Student: An isoleucine on one of the target's strands sits amid the nanobody's contacts, with glutamates around the rim of the site. The target is a Roadblock/LAMTOR2 domain-containing protein from Ferriphaselus: MSDLNGVTQRLLKQVSGCMGVGVVEIESGLLISVAHNVSYLDEYFVESAAAAAVDIFRGRTVVTIEKLLSDQRGEQVSNLINEVQISTNSTYIFMAPVPGKPHMLLVMVTARKTNLGMGWVALRGALSEIAPHCP
The starting nanobody is: QVQLVESGGGLVQPGGSLRLSCVDSRSLEKYFSINWYRQAPGKERELVAALLSKRRELYADSVKGRFTISRDNAKNTVYLQMRDLKPEDTAVYYCNLNVYSSSGESPWGQGTQVTVSS

Modelled complex:
């Protein structure tokens, strides 16, 4: 049965090295769905990571750049960032808004062993699947 | 462990109202997301309303302004107030309560049928 939780769980299992998948409401920074396989992560960490992901994607720095571009082009620029990929010492992080539901953000965290290209293919497939389940 | 029981469905005329209830045997405070889904025959299950842990209400566009999600922590009950019902609202309605979990599991109840027909 396909639903938000089914998609996050499937993506978690489908991607080799995947550690966690979350769906975050951008305006609030709050989780609507999460699946992870990291036993030592607690609720506080997961909530904080979701809020941080939203800040990276739509935070003040991004809004400032959008304003500068809007002024230069003479037209409104908003929702500038379509995808974010971050590499840390130990992980890859993938983020993209849900098609047709731009207030919802899909976030995936993987180990560095995950192939970046395969990670993006899987994430983009999940974005298509999850879109009708988002409010 | 978690036992969810939906109720309040029924047959109603277009423009009518219903209030669905979802009773949980455990405290609602452990859930970070409280959700109502519906599934019409031959369609995928879709989320119609969500209440995120800090009282953030989210609604599908098709029900905005007509449906209201709420909860009563003393009764461990989640509600979906439906007003101005339309034939396209006909579906089985399910509640789904999410906890933080390494597996991400959130059990489903049996659902309650809502039929909007003249």

Tutor: That is target I32, counting sequentially along each chain rather than by an antibody scheme. All structures and binding effects here are computed predictions, not laboratory measurements.

Student: Is A50→Y, in the binder's CDR2, harmful or helpful to the complex?

Tutor: Very harmful, by prediction. Alanine only grazes target I32, and tyrosine yields no reliable pose. The ring may lack room in this design.

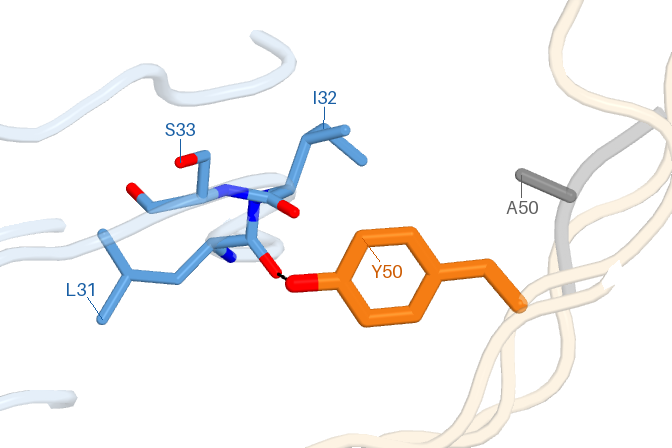
A50→Y near target L31, I32 and S33, with the old side chain gray, the new one orange and target residues blue. Each close-up shows one of several predicted models, with close polar atoms joined by dashes; the description keeps to bonds found in a majority of the models.

Student: Does L58→V/Y100→R/S101→I improve complementarity?

Tutor: No, predicted binding worsens sharply. In CDR2, L58 lay against target E25 and P135. In CDR3, Y100 touched target E43, V46 and E47, hydrogen-bonding to E47, while S101 brushed target H36. No dependable pose remains, and we cannot single out a culprit.

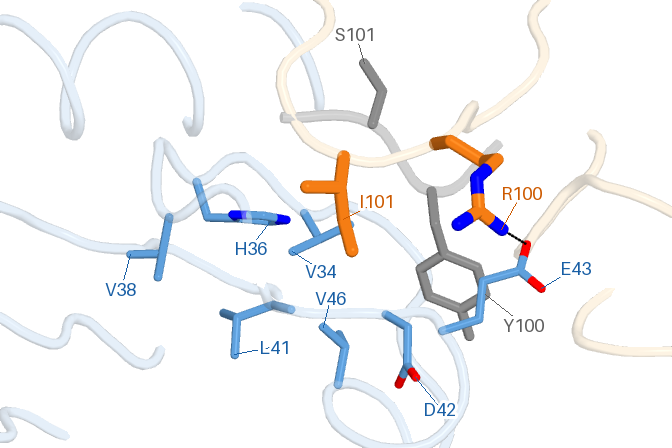
Y100→R/S101→I with target V34, H36, E43 and V46.

Student: Does E105→P, in CDR3, cost us anything?

Tutor: No, modelled binding holds about level. Glutamate hardly reached target Q9 and proline makes no lasting contact, so little seems at stake. Binder A50 settles against target I32, but we keep the starting design.

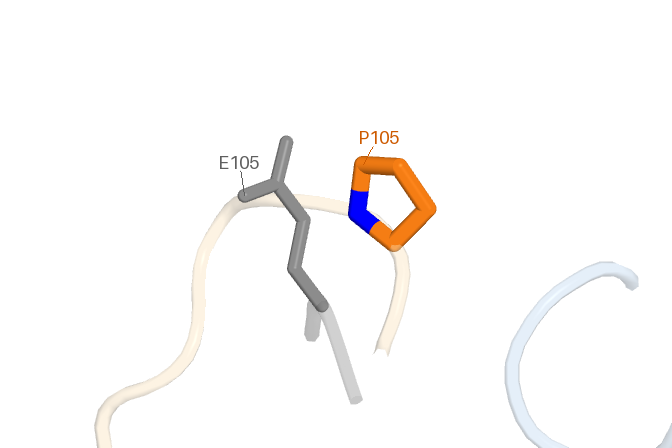
E105→P, with the old binder laid onto the new pose.

Student: Frankly, is S53→R/K54→R/E105→P bad news?

Tutor: No, predicted binding rises greatly, making this the best design so far. In CDR2, S53 just skimmed target L30; arginine rests on it and forms salt bridges with target E43 and E47. R54 touches L30 less than lysine did, P105 meets target N5, and binder K30 pairs with E43. A few contacts lapse, including binder N96's hydrogen bond to N5. Positive charge plausibly suits this acidic patch, though the three replacements share the credit.

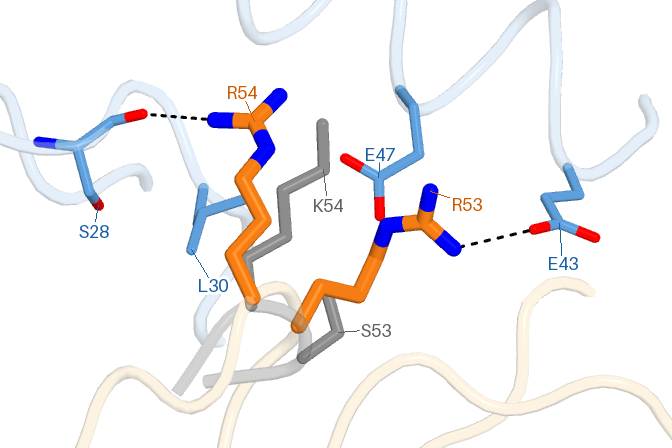
S53→R/K54→R with target S28, L30, E43 and E47.

Student: Should A50→Y be avoided in this new background?

Tutor: Not necessarily; the prediction is about neutral. Alanine had no stable contact, whereas tyrosine reaches target I32 and P135 and hydrogen-bonds to the backbone of target H133. However, binder R53 loses target E43, and binder P105 loses target N5. Gains and losses may cancel, and A50 stays.

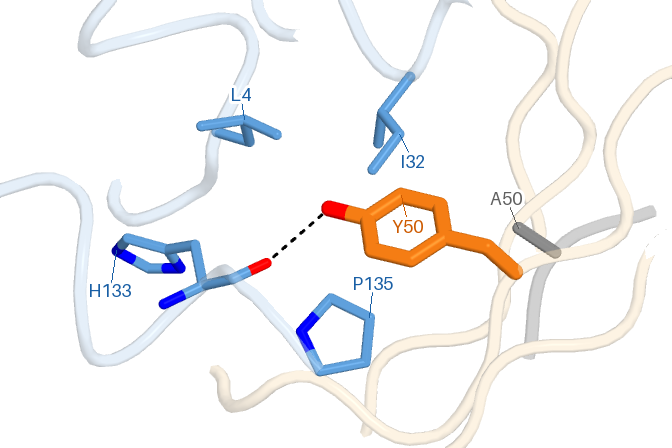
A50→Y with target L4, I32, H133 and P135.

Student: Does R53→A harm or help?

Tutor: It harms predicted binding. Alanine still touches target L30 but gives up the salt bridges to target E43 and E47. That isolates a contribution from R53, probably through its charge and reach, so it stays.

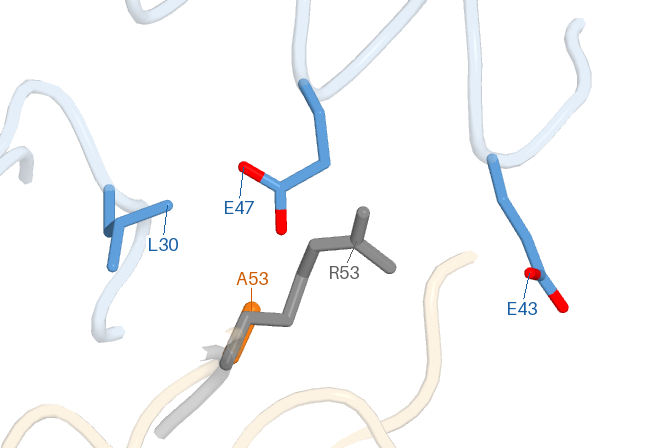
R53→A with target L30, E43 and E47.

Student: Does S33→I, in the binder's CDR1, make for a better fit?

Tutor: Yes, computed binding improves, and this becomes the best design so far. Serine scarcely met target I32; isoleucine lies across target L31, I32 and S33, likely burying more nonpolar surface. Binder F32 shifts from L31 and I32 to target E43, which binder K30 releases, and binder A50 now rests on I32.

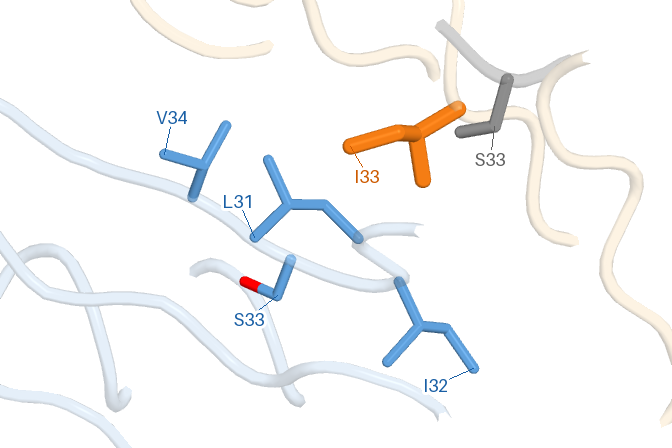
Binder S33→I with target L31, I32, S33 and V34.

Student: With that isoleucine present, does A50→Y cost us anything?

Tutor: Yes, a great deal of predicted binding. Alanine's contact with target I32 gives way to no trustworthy pose. Perhaps the closer packing removes the room tyrosine found earlier.

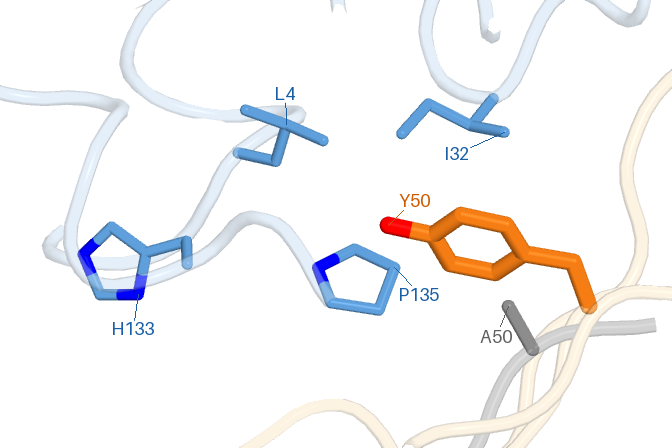
A50→Y with target L4, I32, H133 and P135.

Student: Honestly, is R56→S in CDR2 bad news?

Tutor: Yes, modelled binding suffers badly. Arginine bridges target E25 and E27 while leaning on target S28 and L30. Serine, short and uncharged, presumably cannot substitute, and no convincing pose emerges.

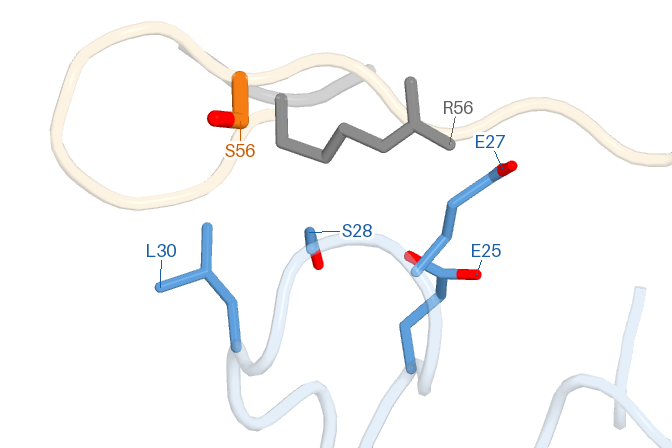
R56→S with target E25, E27, S28 and L30.

Student: Should R56→K be avoided?

Tutor: Yes, expected binding drops steeply. Lysine keeps target E27 and S28 but loses E25 and L30. A salt bridge that binder R54 has by now formed with target E47 also goes. Charge alone seems insufficient; arginine's broad guanidinium group can span two carboxylates.

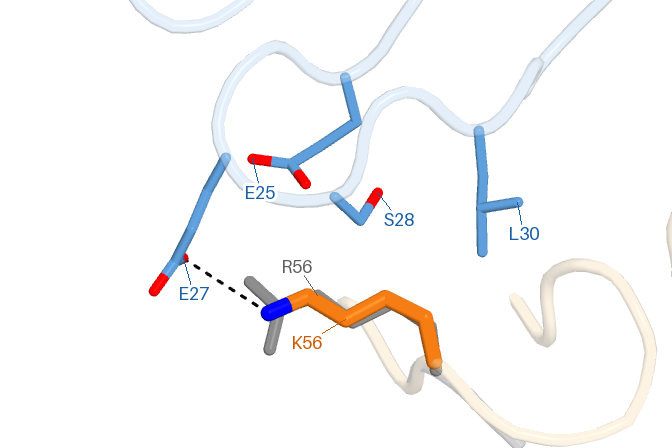
R56→K with target E25, E27, S28 and L30.

Student: Is F32→L, in CDR1, helpful or harmful?

Tutor: Strongly harmful in the model. Phenylalanine lies against target E43, while leucine finds no steady partner. Binder I33, R53 and Y100 each lose a contact too, suggesting that the ring supports the surrounding packing.

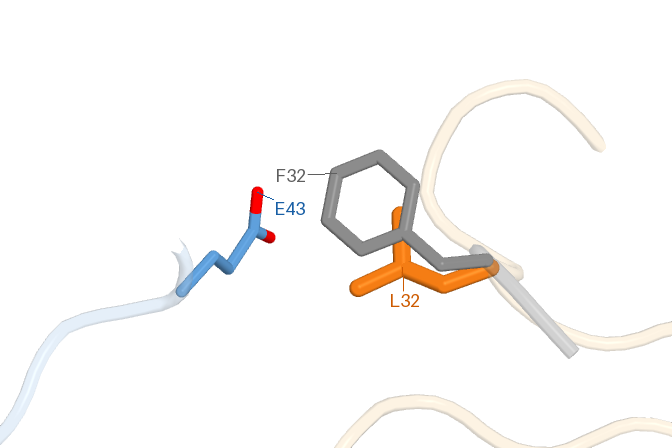
F32→L with target E43.

Student: Does N96→F, in CDR3, improve complementarity?

Tutor: No, predicted binding is far worse. Asparagine has regained its hydrogen bond to target N5, and phenylalanine can only press against that residue. Binder N98 and P105 lose their packing on N5, and binder Y37 its bond to the backbone of target L4. A compact polar group probably fits better here.

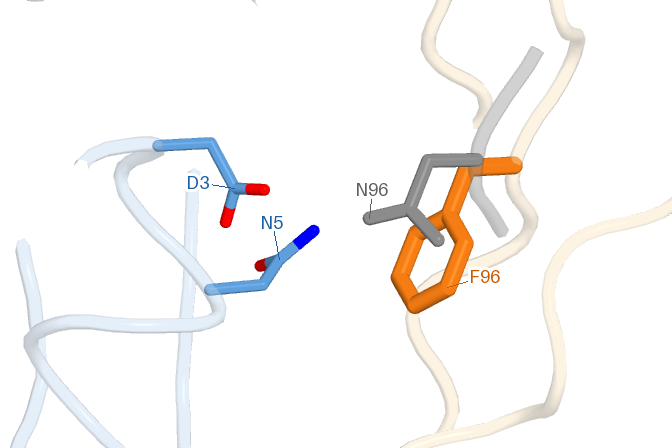
N96→F with target D3 and N5.

Student: Do we pay anything for L28→I in CDR1?

Tutor: No, predicted binding gains, giving a new best design so far. Neither side chain touches the target consistently, so contacts don't explain it. An effect on loop shape is only a guess.

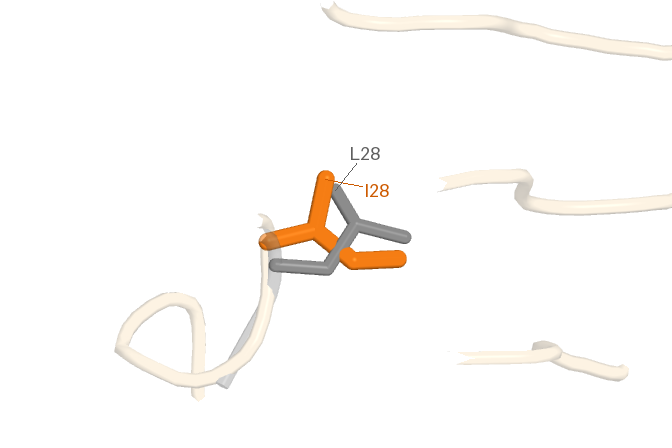
L28→I, with no target residue close enough to draw.

Student: Plainly, is A50→Y bad news now?

Tutor: Yes, modelled binding falls a long way. Alanine sits on target I32, and the tyrosine candidate has no credible pose. Tyrosine is tolerated in just one of the backgrounds tried, so its fit seems to depend on its neighbours.

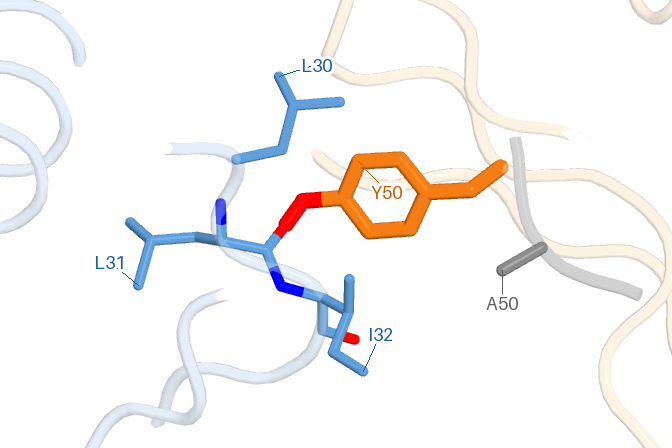
A50→Y with target L30, L31 and I32.

Student: Should we avoid I34→A in CDR1?

Tutor: Yes, computed binding drops heavily, although neither residue has a lasting target contact. Binder R53 loses target L30 and binder R54 loses target E47, while binder Y100 and W108 gain hydrogen bonds. The isoleucine may brace the loops from within the nanobody.

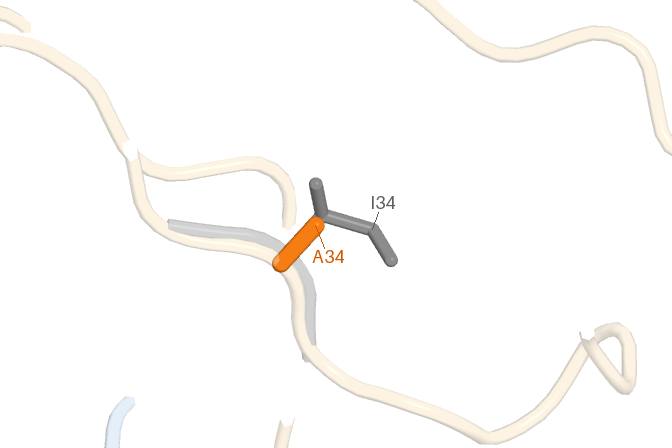
I34→A, with no target residue close enough to draw.

Student: Is V99→S, in CDR3, harmful or helpful?

Tutor: Neither; it is predicted to be roughly neutral. Both side chains merely brush target V34, which may explain the indifference. V99 stays.

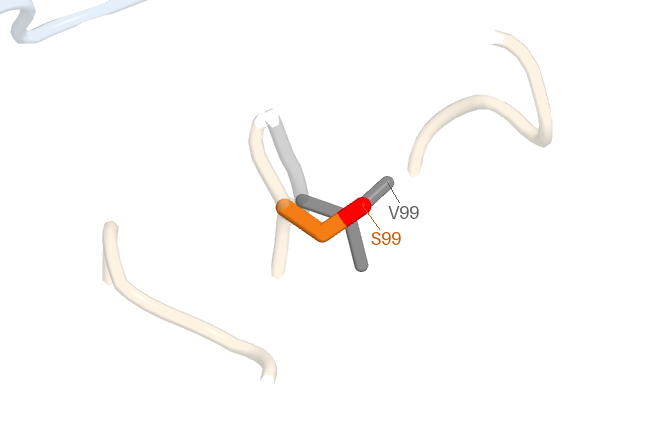
V99→S, with no target residue close enough to draw.

Student: Which design comes out best overall?

Tutor: The one carrying L28→I/S33→I/S53→R/K54→R/E105→P, with a confidently modelled interface and far better predicted binding than the start: QVQLVESGGGLVQPGGSLRLSCVDSRSIEKYFIINWYRQAPGKERELVAALLRRRRELYADSVKGRFTISRDNAKNTVYLQMRDLKPEDTAVYYCNLNVYSSSGPSPWGQGTQVTVSS

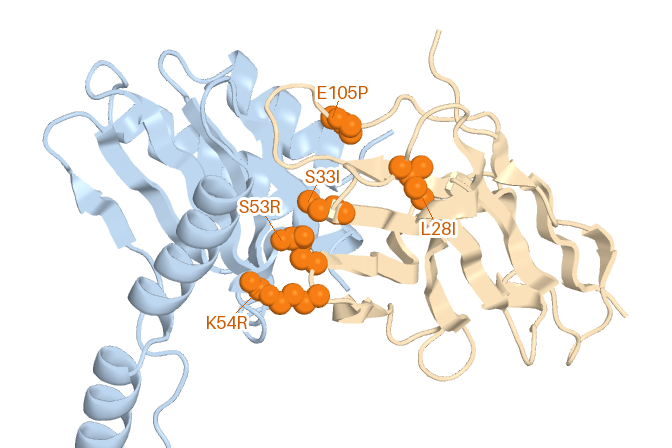
The final complex, with the target pale blue, the binder pale orange and side chains that differ from the start as orange spheres.

Student: So what does this target want from a binder?

Tutor: The predictions favor nonpolar cover over target L30, L31 and I32, supplied by binder I33, L52 and a small A50. For the acidic rim they favor arginines: binder R56 spanning target E25 and E27, and binder R53 reaching target E47, joined by R54. They also favor an aromatic binder F32 against target E43, and a polar binder N96 bonding to target N5. Binder Y100 lies over target E43, V46 and E47, though it is never tested alone. Away from the contacts, isoleucine is preferred at binder positions 28 and 34.

They argue against trimming binder R53, F32 or I34, replacing R56 even with lysine, and putting phenylalanine at 96 or, in most backgrounds, tyrosine at 50.